Researcher: The starting design is a 91-residue minibinder against a bacterial glycoside hydrolase.

Target: MVKQENNKMKSRGKSVDKKREKAPEKTVEFTYTAPDAKKVFLAGEFNSWDTRSVPMKKDKKGVWKIKIKLTPGRYEYKFFADDVWVESLPGAEFSYNPFGSQNFIHWVK

Starting design: SEAERLIERFLEDAETEEEVREAAEEFVRLAAEGKMTYRDLGRLVRGLRELVPEDTYEEAMGERARYEVMGIPVVEAVREVFSIILRYLEQ

This is the structural model for those sequences.
Amino acid sequence: MVKQENNKMKSRGKSVDKKREKAPEKTVEFTYTAPDAKKVFLAGEFNSWDTRSVPMKKDKKGVWKIKIKLTPGRYEYKFFADDVWVESLPGAEFSYNPFGSQNFIHWVK
Amino acid sequence: SEAERLIERFLEDAETEEEVREAAEEFVRLAAEGKMTYRDLGRLVRGLRELVPEDTYEEAMGERARYEVMGIPVVEAVREVFSIILRYLEQ
């Protein structure tokens, strides 16, 4: 019968809400054309560069695809195809990673 | 090079958990001395393909590749690869 008191704790909700302000996720599709590849994975900042956690699927035209959800921001990524990093994506924006090769850049608006 | 010769001997000769632990210490020392590159480590891991189960090989290849793109010193990637091999052998 005694009510629990709703005290004025500075709840984690207020601080956490500022930290987690509404940055809605967007569905982003990544594609890579490699009809002869047997397996392709997407890796990047969003999955700690894990080379196995995001498998892609190849369509009838030899195009590998995956859709993932990302909040707005800048993401560096690469494709991992048949146990090798893909080092060239014509026309893609890139930056250099610490060992001097290219990481590709995707902007989620 | 010294790394290439060590890799060839390891892939030809090592069979037991103890032999693999000894090899790990040698590779770690070589890498800590700056005498082993990610290219060398890639060669080592590719040589494992026929020597360990497929999932062990894929884990080693993937972790080596991940460490490389993150710019982690190669000695740490060597430790991780040998940890993966030893985990399989300890089963």
């Amino acid at each position: 019968m005694v009510k629990q008191e709703n005290n004025k704790m500075k709840s984690r909700g207020k601080s956490v809400d500022k930290k987690r302000e509404k940055a809605p996720e967007k569905t982003v599709e990544f594609t890579y054309t490699a009809p002869d590849a047997k397996k392709v994975f997407l890796a990047g900042e969003f999955n700690s560069w894990d080379t196995r956690s995001v498998p892609m699927k190849k369509d009838k035209k030899g195009v590998w695809k995956i859709k993932i959800k990302l909040t707005p921001g800048r993401y560096e990524y690469k494709f991992f195809a048949d146990d090798v990093w893909v080092e060239s994506l014509p026309g893609a924006e890139f930056s250099y990673n610490p060992f001097g090769s290219q990481n590709f850049i995707h902007w989620v608006k | 090079s010294e790394a290439e010769r060590l890799i060839e001997r390891f892939l030809e000769d090592a069979e037991t958990e103890e032999e693999v632990r000894e090899a790990a210490e040698e590779f770690v020392r070589l890498a800590a001395e700056g005498k082993m590159t990610y290219r060398d480590l890639g060669r080592l891991v590719r040589g494992l393909r026929e020597l360990v189960p497929e999932d062990t090989y894929e884990e080693a290849m993937g972790e080596r590749a991940r460490y490389e793109v993150m710019g982690i010193p190669v000695v740490e990637a060597v430790r991780e690869v040998f940890s993966i091999i030893l985990r399989y052998l300890e089963q």

How does it sit?

Modeller: All structures and outcomes here are computed predictions, untested by experiment. The binder leans mainly on helix 4. Its A65 rests against target F80 and W85, while R66, V69 and M70 gather around target W49. Binder R49, E58 and E59 meet target D83, K39 and R52, respectively.

Researcher: The first round is A65→V. Besides packing, this binder alanine makes a backbone hydrogen bond to target W85. What happens?

Modeller: The variant is far less likely to bind, by the model, and has no reliable pose. Valine's branched side chain probably crowds the aromatic rings.

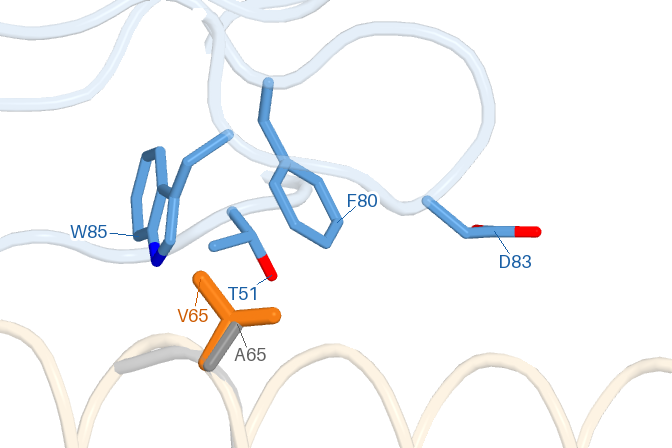
A65→V overlaid on the earlier pose near target F80 and W85, with the old side chain gray, the new one orange and target residues blue. In every panel, a dashed line is a polar contact in that particular model; the text counts only contacts that most of the models share.

Researcher: What about V69→A, where the valine touches target W49 and W85?

Modeller: Predicted binding is about unchanged. Alanine touches both tryptophans and adds a backbone hydrogen bond to target N103. Binder M61 reaches target F80, but contacts with target K39, R52 and F99 disappear, perhaps cancelling the gains. The starting design remains the baseline.

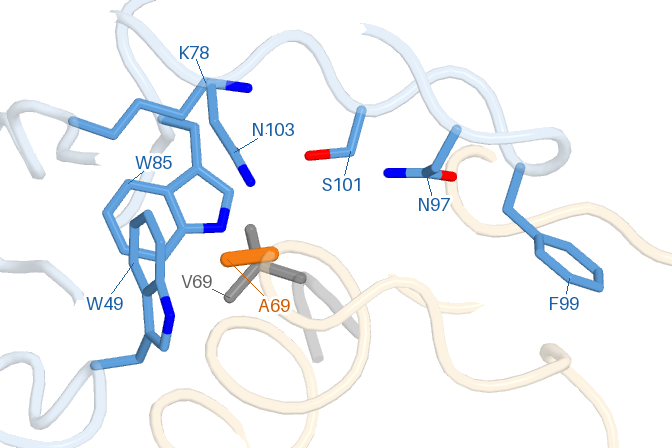
V69→A beside target W49, W85 and N103.

Researcher: And V69→P, replacing the same valine against the tryptophans?

Modeller: By the model, this is far more likely to bind, and it becomes the baseline. Proline keeps the packing and bonds to N103 through its backbone, while binder R66 gains a hydrogen bond to target S48's backbone. Alanine also reached N103, so proline's advantage may come from its rigid ring fitting the aromatic surface.

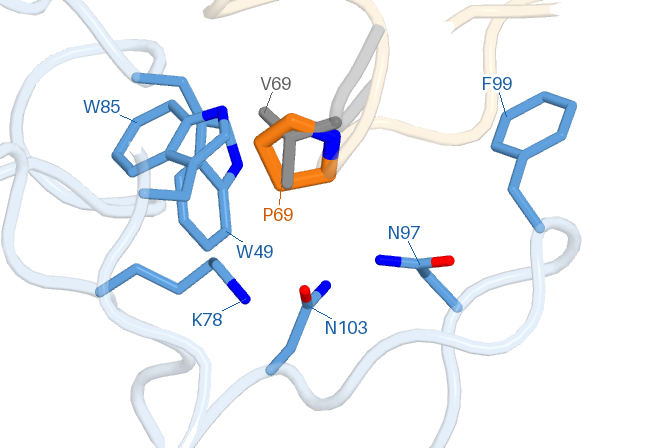
V69→P with target W49, W85 and N103.

Researcher: Next come Y38→W and M61→F. The tyrosine lies on target F99, the methionine on F80 and D83.

Modeller: Binding becomes much less likely in the prediction, with no dependable pose. Either bulkier side chain could be too large, but their effects can't be separated.

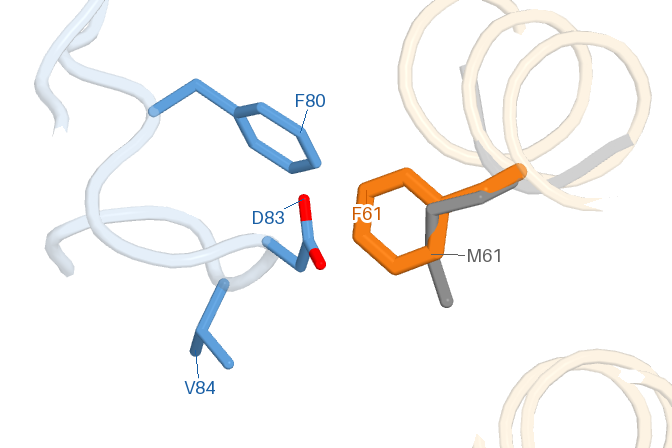
M61→F superimposed on the earlier pose near target F80, D83 and V84.

Researcher: How does M61→L fare alone, at that contact with F80 and D83?

Modeller: It is about as likely to bind, by the model, and isn't kept. Leucine, similarly sized and hydrophobic, preserves both contacts. Binder E58 gains a salt bridge to target R52, while binder E68 leaves target F99.

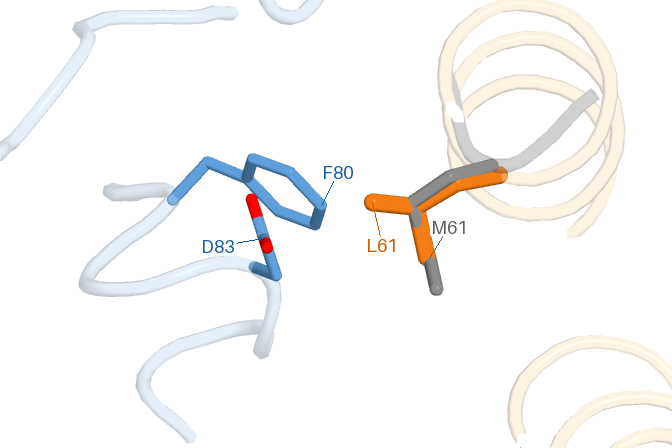
M61→L against target F80 and D83.

Researcher: Now take A14→V and E59→D. Binder A14 sits in a loop without steady target contact, and E59 now only grazes target R52.

Modeller: The model makes this pair more likely to bind, and both substitutions join the baseline. D59 forms a salt bridge with R52, V14 stays off the interface, and binder E68 loses F99. The shorter acid may position its charge better, though neither substitution is tested alone.

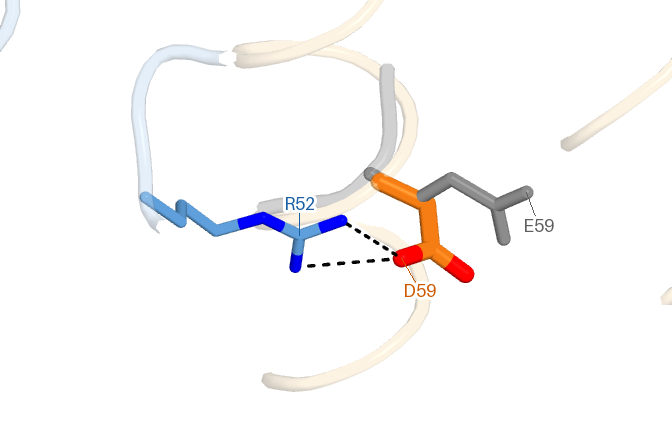
E59→D next to target R52.

Researcher: What of Y38→Q, E58→W and P69→N? Y38 touches target F99, E58 brushes R52, and P69 meets W49, W85 and N103.

Modeller: Together they leave the design far less likely to bind, by the model, with no trustworthy placement. Swapping two rings for polar amides may cost hydrophobic packing, although the added tryptophan could also interfere.

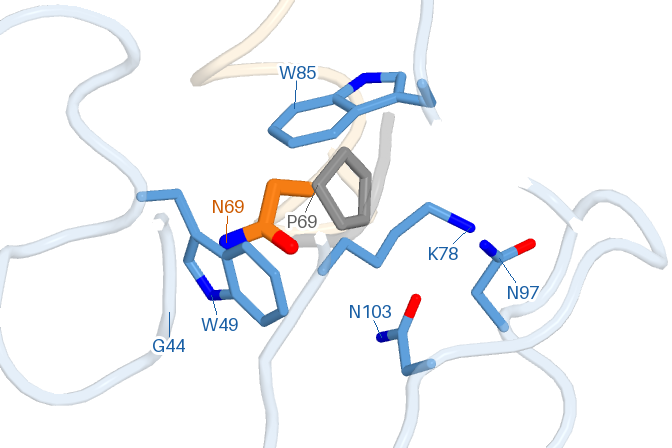
P69→N laid over the earlier pose among target W49, W85 and N103.

Researcher: Another round combines E12→R, D59→E and P69→A. E12 has no stable target contact, D59 pairs with R52, and P69 sits on the tryptophans.

Modeller: The predicted chance of binding falls sharply. R12 stays off the interface and A69 keeps proline's partners, but E59 loses the salt bridge. Hydrogen bonds from binder Y57 to target D83 and binder R66 to target S48 also vanish, despite new packing on S48 and F99. Undoing two previously retained substitutions plausibly explains the drop.

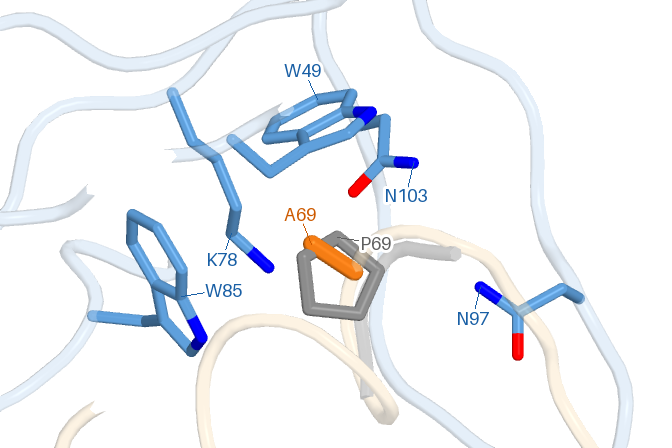
P69→A near target W49, W85 and N103.

Researcher: Consider R49→Y, A65→L and P69→L. Binder R49 now barely reaches target D83, while A65 and P69 cover F80, W85 and W49.

Modeller: This combination is much less likely to bind, by the model, and finds no convincing pose. Given the valine result, crowding at 65 is a reasonable suspect, without clearing the other substitutions.

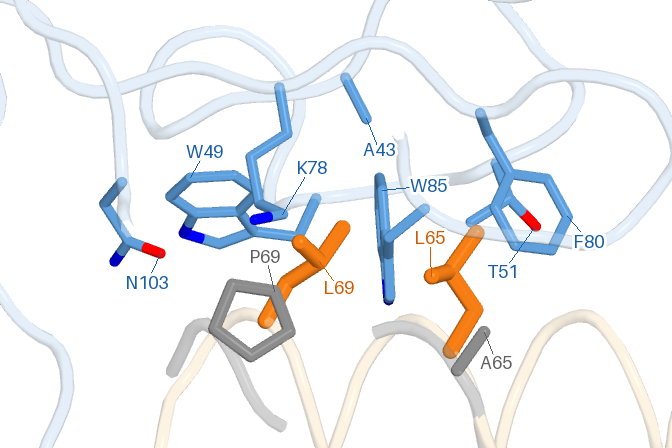
A65→L and P69→L placed on the earlier pose around target W49, F80 and W85.

Researcher: Then R49→K, M61→L and R64→S? R49 skims target D83, M61 contacts F80 and D83, and R64 hydrogen-bonds to D83's backbone.

Modeller: The model finds this far more likely to bind, so all three enter the baseline. K49 and L61 keep their predecessors' contacts, S64 has no steady partner, and the pose shifts. Binder R46 now touches target V84, E68 hydrogen-bonds to S101, and P69 reaches K78. Shortening the arginines may let the binder settle differently. Leucine alone changed little earlier, but no single substitution can take the credit.

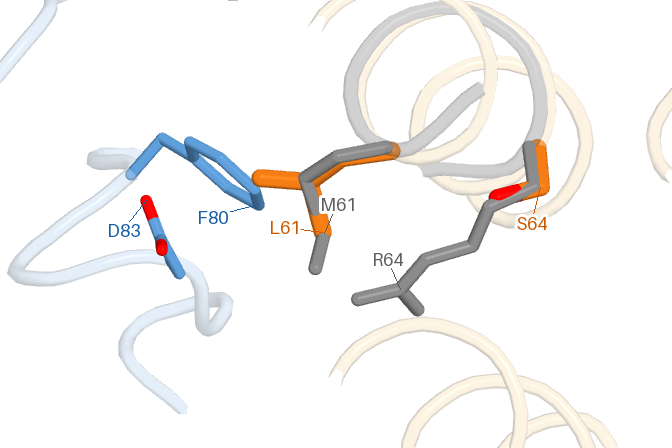
M61→L and R64→S by target F80 and D83.

Researcher: What follows from Y57→N and M70→Q? Y57 hydrogen-bonds to target D83, and M70 rests on W49.

Modeller: Binding is predicted to be far less likely, and the placement is uncertain. Asparagine may be too short to reach D83, and glutamine may cover the tryptophan poorly. Either could be responsible.

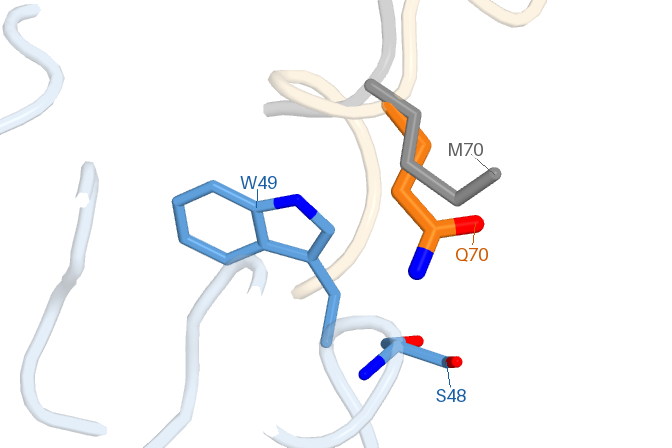
M70→Q overlaid on the earlier pose beside target S48 and W49.

Researcher: Take Y38→W, E58→Y and P69→K. Y38 contacts target F99, E58 lies near the similarly charged D83, and P69 meets W49, K78, W85 and N103.

Modeller: By the model, the result is much less likely to bind. The pose moves, W38 loses F99, and the hydrogen bonds from binder R66 and E68 disappear. Y58 hydrogen-bonds to target K39 and K69 to S101 and N103, but K69 also brings positive charge close to target K78. That repulsion and the lost contacts may outweigh the new bonds.

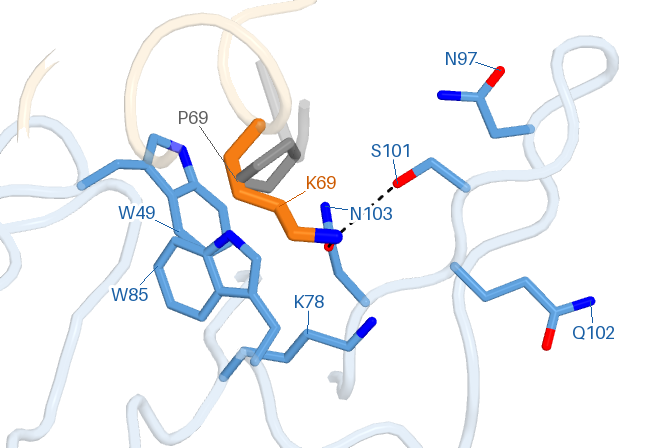
P69→K among target W49, K78, W85, S101 and N103.

Researcher: How about R46→Y and A65→F? R46 leans on target V84, and A65 on F80 and W85.

Modeller: The model rates binding far less likely and gives no credible pose. Phenylalanine probably overfills alanine's space, though the tyrosine may contribute.

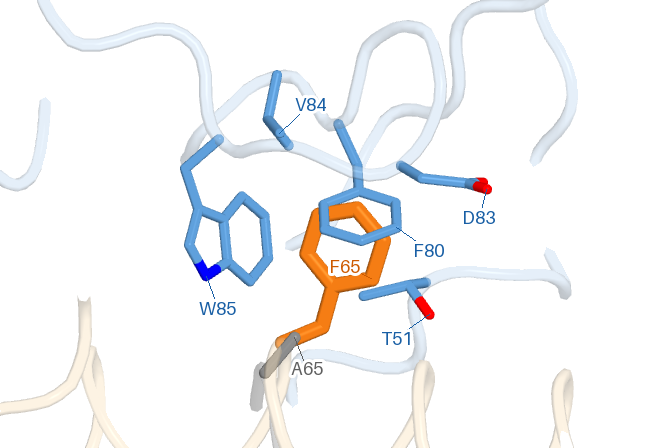
A65→F superimposed on the earlier pose near target F80 and W85.

Researcher: And A65→G, at that same contact with F80 and W85?

Modeller: This too is far less likely to bind, by the model. Glycine keeps the backbone bond to W85 but loses the packing, the pose shifts, and binder P69 leaves target K78. Alanine's methyl seems to fill a small hollow, and glycine may also loosen the helix.

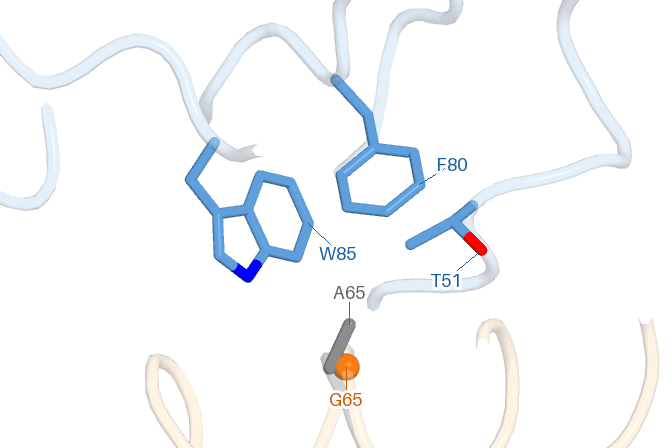
A65→G beside target T51, F80 and W85.

Researcher: What does I72→V do? This binder loop residue only brushes target F99.

Modeller: The predicted likelihood of binding hardly moves, and the baseline stays. Valine brushes F99 too, suggesting that the extra carbon matters little.

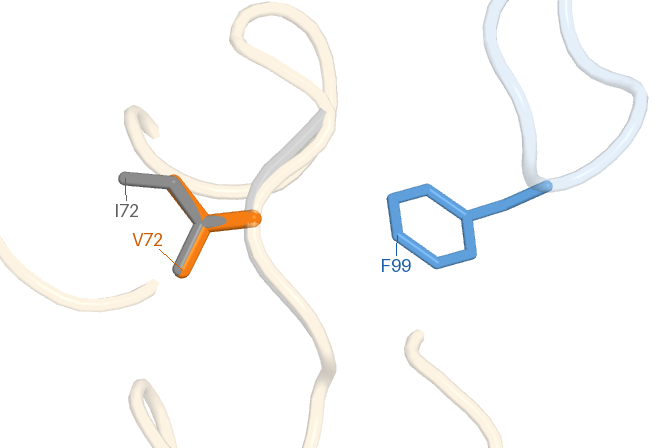
I72→V near target F99.

Researcher: What about E68→D and M70→F? E68 hydrogen-bonds to target S101, and M70 lies against W49.

Modeller: The pair is far less likely to bind, by the model, and yields no reliable pose. Aspartate may fall short of S101, or phenylalanine may fit W49 less easily than flexible methionine.

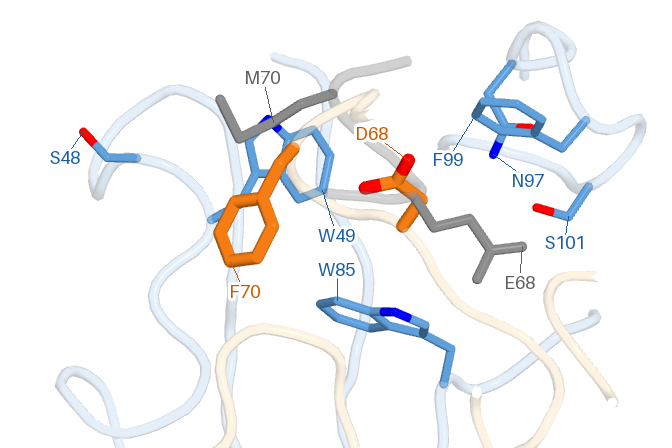
E68→D and M70→F laid onto the earlier pose with target W49, F99 and S101.

Researcher: Which design comes out best?

Modeller: The one carrying A14→V, R49→K, E59→D, M61→L, R64→S and V69→P. It has a confidently predicted interface and is far more likely to bind than the start, by the model.

Final design: SEAERLIERFLEDVETEEEVREAAEEFVRLAAEGKMTYRDLGRLVRGLKELVPEDTYEDALGESARYEPMGIPVVEAVREVFSIILRYLEQ

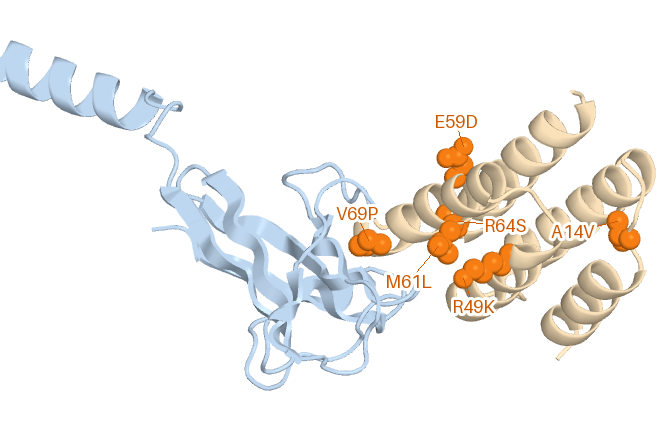
The whole final complex, with the target pale blue, the binder pale orange and side chains that differ from the start as orange spheres.

Researcher: So what does this target want from a binder?

Modeller: The predictions favor a helix fitted closely to target W49, F80 and W85. The clearest preferences are alanine at binder 65, where both valine and glycine fare much worse, and proline at 69. Leucine or methionine suits 61.

Other preferences are less certain because they come from combined substitutions. They point to M70 on target W49, Y38 on F99, and polar side chains of suitable reach: D59 for R52, Y57 for D83 and E68 for S101. Binder R46 on target V84 and R66 on S48 and W49 complete the rim, and the best design has K49 and S64 in place of arginines.

The predictions argue against changing the size of residue 65 and, more tentatively, against larger rings at 38, 61 or 70 and positive charge at 69 beside target K78.